User: The target is a W2 domain-containing protein from Mortierellaceae.

Target sequence: MAREIKTRSKLLKRFVTTEKHQRALLGGFERAIVESKTLMQKAPLILKAFYDNDIVDEEVILKWGEKPTKKYVSRESAKDVRTRVEPFLRWLAEAEEDSDEDSDEE

Starting antibody Fv, with heavy (H:) and light (L:) chains each numbered sequentially: VH: EVQLQESGPSLVKPSQTLSLTCSVTGDSITDSDWNWIRKFPGNKLEYMGYINPRGITRYNPSLESRISITRDTSKNQYYLQLNSVTTEDTATYFCARDVDLFHMGYWGQGTTLTVSS VL: QAVVTQESALTTSPGETVTLTCRSSTGAITNDHAANWVQEKPDHLFTGLIGGTTNRSPGVPARFSGSLIGDKAALTITGAQTEDEAIYFCALRYSRNWVFGGGTKLTVL

Predicted starting complex, target first:
Amino acid sequence: MAREIKTRSKLLKRFVTTEKHQRALLGGFERAIVESKTLMQKAPLILKAFYDNDIVDEEVILKWGEKPTKKYVSRESAKDVRTRVEPFLRWLAEAEEDSDEDSDEE
Amino acid sequence: EVQLQESGPSLVKPSQTLSLTCSVTGDSITDSDWNWIRKFPGNKLEYMGYINPRGITRYNPSLESRISITRDTSKNQYYLQLNSVTTEDTATYFCARDVDLFHMGYWGQGTTLTVSS
Amino acid sequence: QAVVTQESALTTSPGETVTLTCRSSTGAITNDHAANWVQEKPDHLFTGLIGGTTNRSPGVPARFSGSLIGDKAALTITGAQTEDEAIYFCALRYSRNWVFGGGTKLTVL
């Protein structure tokens, strides 16, 4: 799956150009992996391929990761997907974190 | 099968810049994350940093002021520069590719670099 | 700075099961540390055996397994072979950095 995403990345980028398109792609990703045990196990690498090939923006992936919804799959399945890809989401959030440290917490 | 090969000088003088090349075959450096690790005399390994498929780099904080990792995708190579070296930078330098997330599975054979006056 | 500690040396025999351990000075090792196990054979031949605590690299024999045992990360070799004689390093992830242990010399007699 990840190699096929790379192979088809130029085509995907022609059709996945807006944040709305990117969210729709992630929704299709959710539907595909909840129907396949093999894809579910590879889900972090598939999601990383979307990031690595510049198909989905970092901010879109992080927002998607924070809010499991029932728009594409059941809410329980949406939570399972985000749990499965949590290692990648953590990796991605750490890459973003070195730009802002001035948050005012208690 | 992916293969990584380090190359560069075997001797550098103190205060100079160390420059090493990792040549990659069997895979594209636009896939996965590509790391530099060094092994000091006495079996101490130190992680130095990586470059990802988008060309974004992250470095060991202890090296951040003097390290640079770059790449040339047309040559399928990535590079290590370390500025202002001292004798404490004498080590065997390895490049390594991640298999998946957080998994440095494929290593080169290493190149030994000595920093000496 | 975190310190990662391993046994300095272990001895086993062909066919035996041996477990190497890895400990963090900062507390219990979790999946967030993404423990790696790397094998070094003579002439700087490094192979990443295990990453993400439990995941074997492609081509690594099934006798190698990674786990968490108590507060430690562990590499278990079930049915050690003479070619498993090597130095084994663990690496633990702390934020964007890795810290390696000092390595365990495994002797197979």

Advisor: Every structure and change in binding here comes from prediction, not measurement.

User: The first step swaps I to A at position H:56, which grazes the target's Y51. Is binding predicted to be lost?

Advisor: No, it's preserved. H:A56 has no lasting contact, and the isoleucine probably contributes little here. The starting design stays as the parent sequence.

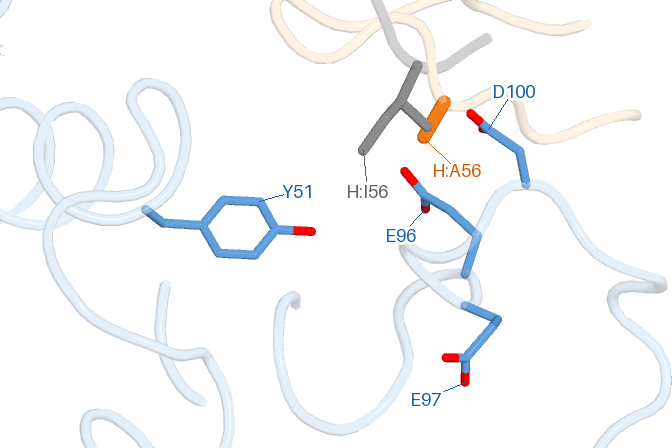
I to A at H:56 near Y51 and E96, with the old side chain gray, the new one orange and target residues blue. Each close-up shows one of several predicted models, with close polar atoms joined by dashes; the text counts only contacts that most of the models share.

User: H:D31 packs and forms a salt bridge with K6, while L:R96 touches E94 and A95 and pairs with D98. What would you expect D to Y at position H:31 plus R to A at position L:96 to do to binding, if anything?

Advisor: Probably nothing. H:Y31 lies against R3 and K6, L:A96 has no steady contact, and the pose shifts, pairing H:D27 with R3. The new contacts may offset the lost ones. Neither swap is kept.

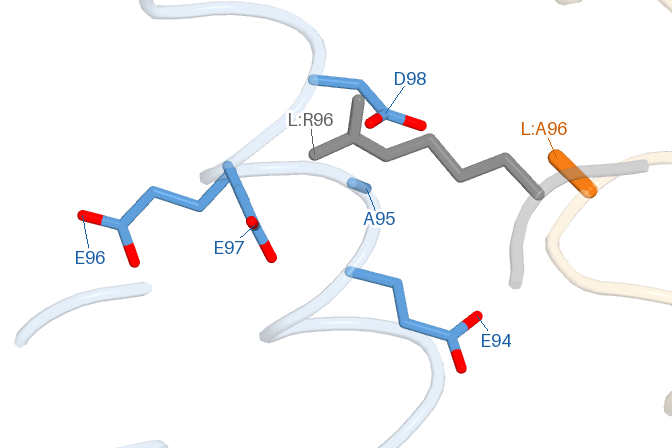
R to A at L:96, with E94, A95 and D98.

User: H:N52 brushes Y51 and W91, and L:D32 pairs with R90 but sits near the like-charged E86. Is predicted binding better after N to R at position H:52 and D to N at position L:32, or not?

Advisor: Better, yes. In a shifted pose, H:R52 packs on W91, hydrogen-bonds to its backbone and forms a salt bridge with E94. L:N32 rests on R90, H:L101 gains W91, and H:D33 trades K48 for W91. Arginine's reach and the removal of a repulsion could both help. This becomes the parent sequence.

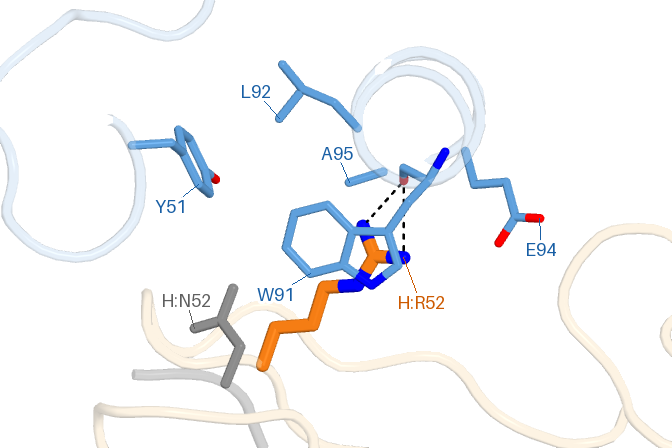
N to R at H:52, with Y51, W91 and E94.

User: H:S28 just reaches K6, and L:R96 now rests on E94. Are S to D at position H:28 and R to D at position L:96 predicted to harm or help the complex?

Advisor: Harm it. H:D28 pairs with K6, but L:D96 only skims W91 and A95, and the pose moves, breaking the hydrogen bonds from H:D33 and H:R52 to W91. An acid may be unwelcome near the acidic stretch around E94, though neither swap is tested alone. Both are dropped.

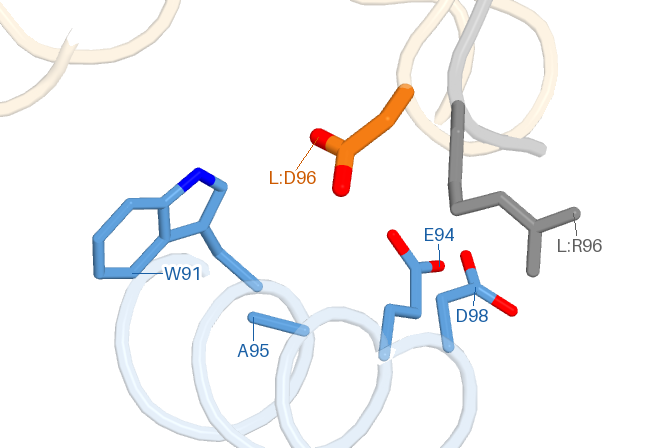
R to D at L:96, with W91, E94, A95 and D98.

User: H:D33 hydrogen-bonds to W91 and packs against it, while H:T57 has no steady contact. Does the variant with D to E at position H:33 and T to N at position H:57 lose predicted affinity?

Advisor: Yes, affinity is lost. H:E33 still touches W91 and pairs with K48, but comes close to the target's D52, and H:R52 loses E94. H:N57 stays out of contact. The longer acid may bring repulsion along with its salt bridge. The parent sequence stands.

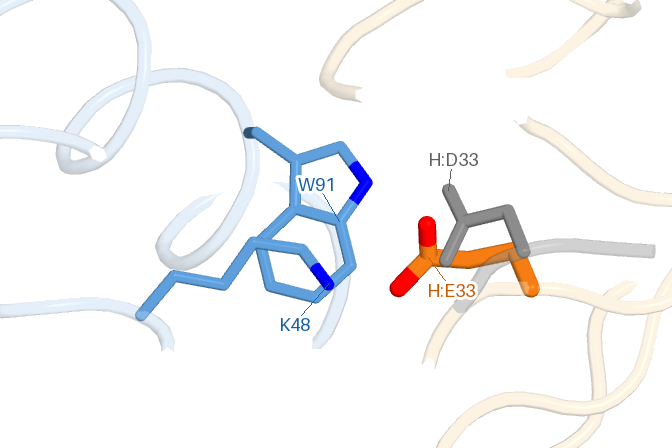
D to E at H:33, with K48 and W91.

User: H:R54 lies against Y51 and forms a salt bridge with the target's D54. Is binding predicted to be lost with R to L at position H:54?

Advisor: Yes, it declines sharply, and the complex can no longer be modelled with confidence. Leucine cannot pair with D54, which suggests that this site needs a positive charge. The swap is discarded.

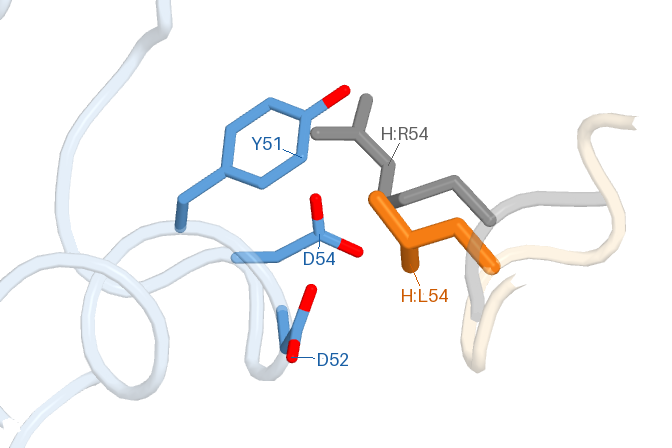
R to L at H:54, with Y51, D52 and D54.

User: What would you expect from D to Q at position H:31, where the aspartate packs and pairs with K6?

Advisor: Probably no real change. H:Q31 keeps the packing without the salt bridge, while H:R54 gains a hydrogen bond to the Y51 backbone and L:R96 pairs with E97. As the tyrosine variant also suggests, the charge here seems dispensable. The parent sequence is unchanged.

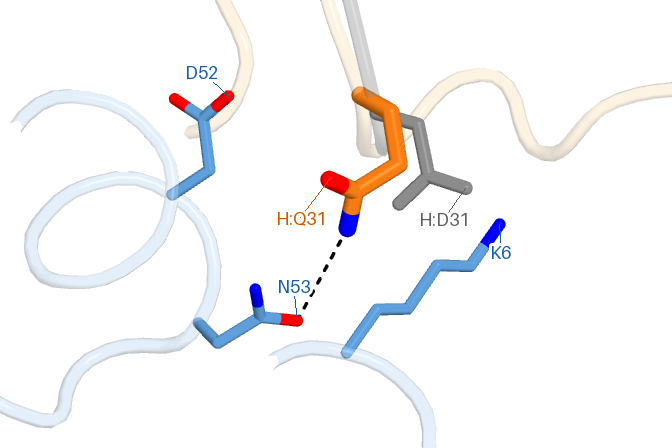
D to Q at H:31, with K6, D52 and N53.

User: H:R54 holds Y51 and D54, and H:F102 packs against R90, W91 and E94. Is predicted binding better after R to G at position H:54 and F to M at position H:102, or not?

Advisor: No, it's far worse, and no reliable pose emerges. Given the leucine result, losing the charge at H:54 could be enough, so this says little about methionine. Neither swap is kept.

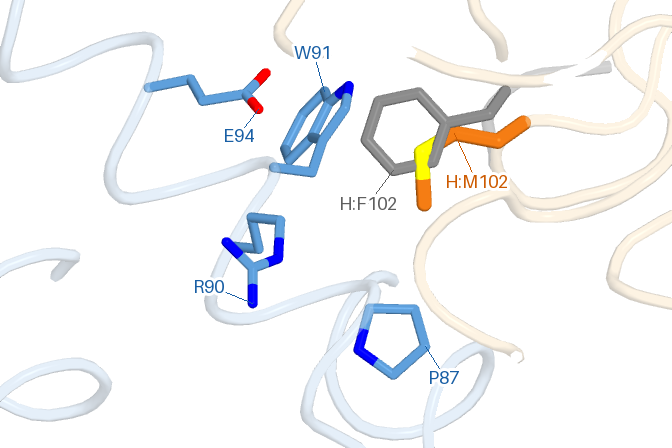
F to M at H:102, with P87, R90, W91 and E94.

User: Is R to K at position H:54, again the residue facing Y51 and D54, predicted to harm or help?

Advisor: Help, and greatly. H:K54 keeps the D54 salt bridge, packs on both Y51 and D52, and hydrogen-bonds to the Y51 backbone. Lysine retains the charge that leucine and glycine lack, and its smaller tip probably fits better than arginine's. This is the new parent sequence.

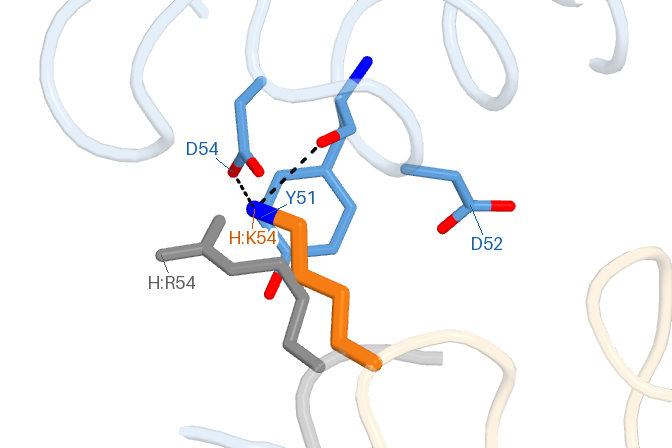
R to K at H:54, with Y51, D52 and D54.

User: H:R52 engages W91 and E94, and H:P53 sits against the target's D52. Does the variant with R to G at position H:52 and P to R at position H:53 lose predicted affinity?

Advisor: Yes, a great deal. H:G52 makes no lasting contact, and H:R53 pairs with D52 but approaches the positive K48. The pose shifts, and H:T30 loses its hydrogen bond to K6. Both the lost hold on W91 and the repulsion may contribute. The swaps are dropped.

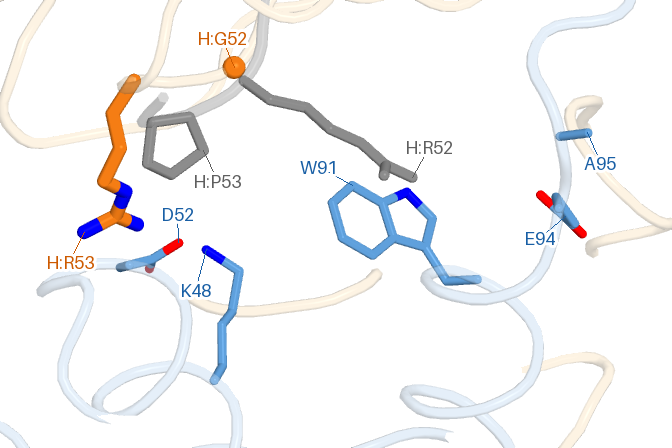
R to G at H:52 and P to R at H:53, with K48, D52, W91 and E94.

User: Is binding predicted to be lost with P to V at position H:53, where the proline packs on D52?

Advisor: No, it's preserved. H:V53 packs on D52 too, while H:D33 switches from W91 to K48. One compact nonpolar residue seems to stand in for another. The parent sequence keeps its proline.

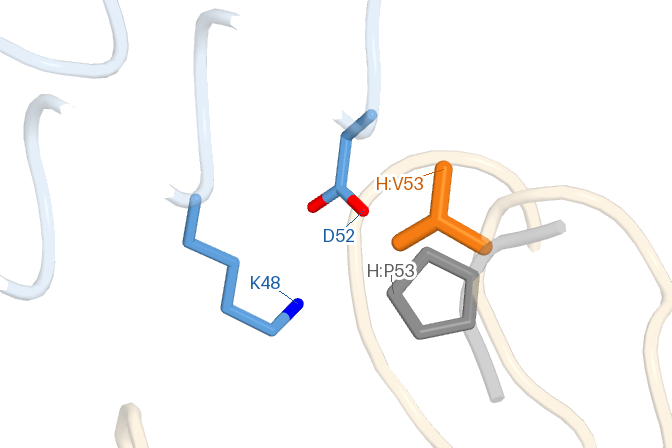
P to V at H:53, with K48 and D52.

User: H:F102 covers R90, W91 and E94, and L:N31 grazes R90. What would you expect from F to L at position H:102 with N to G at position L:31?

Advisor: Probably much weaker binding. H:L102 only skims W91, L:G31 still grazes R90, and the shifted pose separates L:N32 from R90 and breaks the bond from H:T30 to K6. Leucine likely lacks the ring's broad surface, though glycine could also loosen the light-chain loop. Neither is kept.

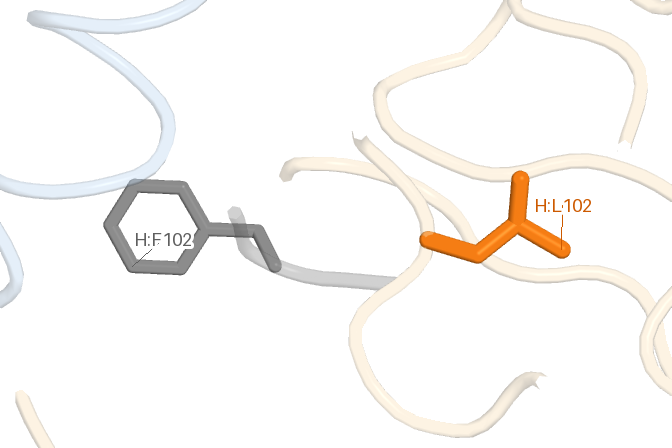
F to L at H:102, with the old binder laid onto the new pose and no target residue near enough to draw.

User: H:R52 holds W91 and E94, and H:L101 nestles among K48, P87, F88 and W91. Is predicted binding better after R to D at position H:52 and L to I at position H:101, or not?

Advisor: No, it's much worse. The pose shifts, H:D52 has no stable contact, and H:I101 retains only K48 and F88. Aspartate is short and would repel E94, and isoleucine's different branching may fit poorly, but the effects can't be separated. The parent sequence stands.

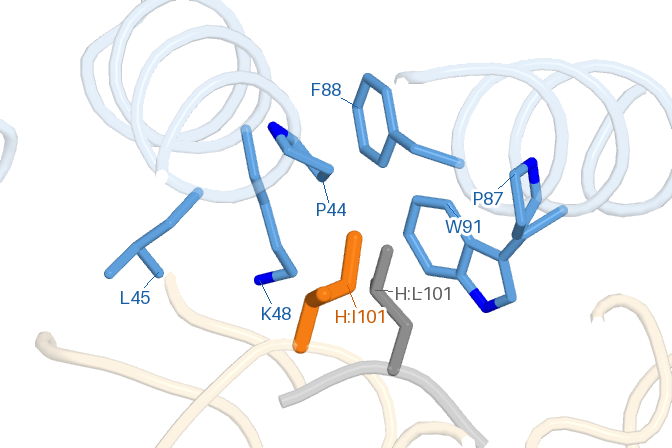
L to I at H:101, with K48, P87, F88 and W91.

User: H:R52 has those same partners, and L:N32 packs and hydrogen-bonds with R90. Are R to L at position H:52 and N to D at position L:32 predicted to harm or help?

Advisor: Harm. H:L52 keeps the W91 packing but neither polar contact, and L:D32 only brushes P87 and R90. As the pose moves, H:K54 loses its bond to the Y51 backbone. Packing alone may be insufficient at H:52, and the acid doesn't recover its salt bridge. Both swaps are dropped.

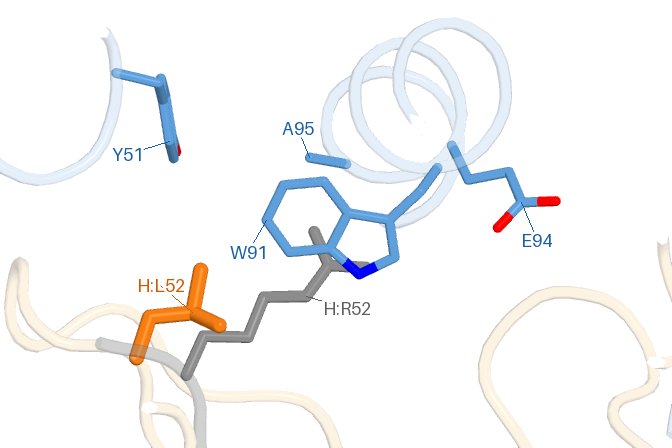
R to L at H:52, with Y51, W91, E94 and A95.

User: H:P53 rests on D52, and H:D100 on the target's L45. Does the variant with P to V at position H:53 and D to G at position H:100 lose predicted affinity?

Advisor: No, it gains affinity. H:V53 packs on D52, H:G100 hardly meets L45, H:D33 moves from W91 to K48, and the L:N32 backbone hydrogen-bonds to R90. Valine alone is neutral, so the gain points to glycine, by itself or with valine, perhaps because it removes a charge beside a nonpolar residue. This becomes the parent sequence.

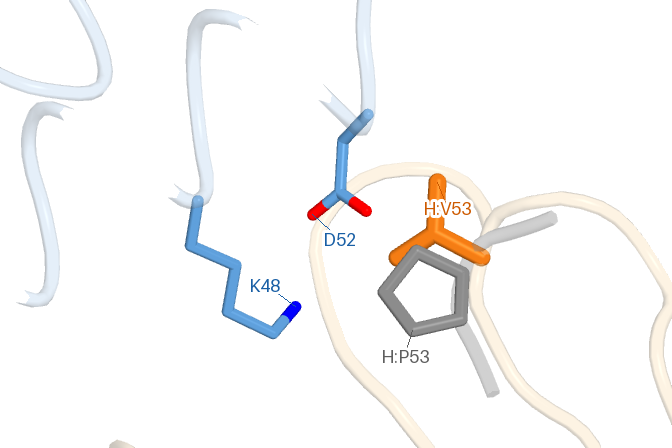
P to V at H:53, with K48 and D52.

User: H:Y50 lightly touches A95, and L:S95 lightly touches E94. Is binding predicted to be lost with Y to L at position H:50 and S to A at position L:95?

Advisor: Yes, it declines. H:L50 has no steady contact, L:A95 still brushes E94, and L:R96 gains a salt bridge with D98. These contacts don't explain the loss. Neither swap is kept.

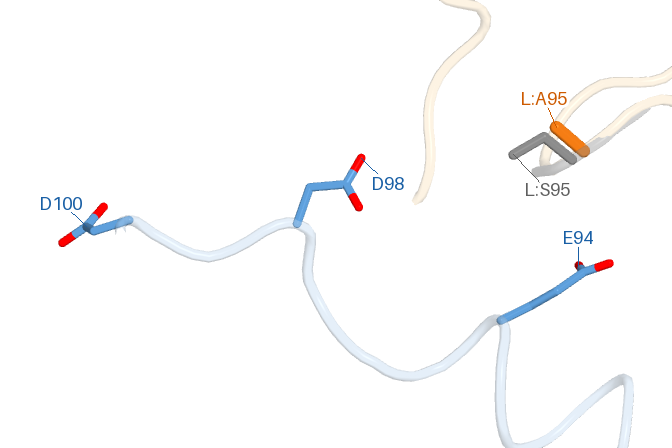
S to A at L:95, with E94, D98 and D100.

User: Which design is best overall, and what does this target want?

Advisor: The best carries H:R52, H:V53, H:K54, H:G100 and L:N32. It has a confidently modelled interface and is predicted to bind far better than the start.

Its sequence is: VH: EVQLQESGPSLVKPSQTLSLTCSVTGDSITDSDWNWIRKFPGNKLEYMGYIRVKGITRYNPSLESRISITRDTSKNQYYLQLNSVTTEDTATYFCARDVGLFHMGYWGQGTTLTVSS VL: QAVVTQESALTTSPGETVTLTCRSSTGAITNNHAANWVQEKPDHLFTGLIGGTTNRSPGVPARFSGSLIGDKAALTITGAQTEDEAIYFCALRYSRNWVFGGGTKLTVL

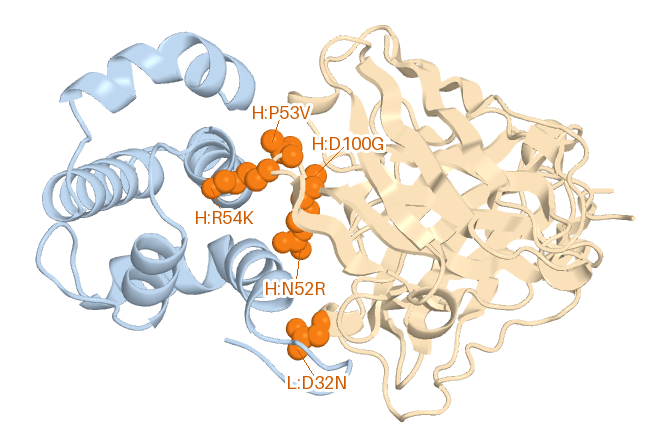
The whole final complex, with the target pale blue, the binder pale orange and side chains that differ from the start as orange spheres.

The clearest predicted preference is a positive charge at H:54 facing Y51 and D54, with lysine well ahead of arginine. Around W91, the predictions favor a long arginine at H:52, an aromatic ring at H:102 and leucine at H:101, which also reaches K48, P87 and F88, although that evidence comes from paired swaps. They also lean toward neutral asparagine at L:32 against R90, the short aspartate at H:33 near K48, a compact nonpolar residue at H:53 and glycine at H:100. Positions H:31 and H:56 appear tolerant.

The predictions argue against uncharged residues at H:54, trimming the side chains that hold W91, and adding acids near E94. They also discourage salt bridges that bring a like charge close, a particular risk between K48 and D52.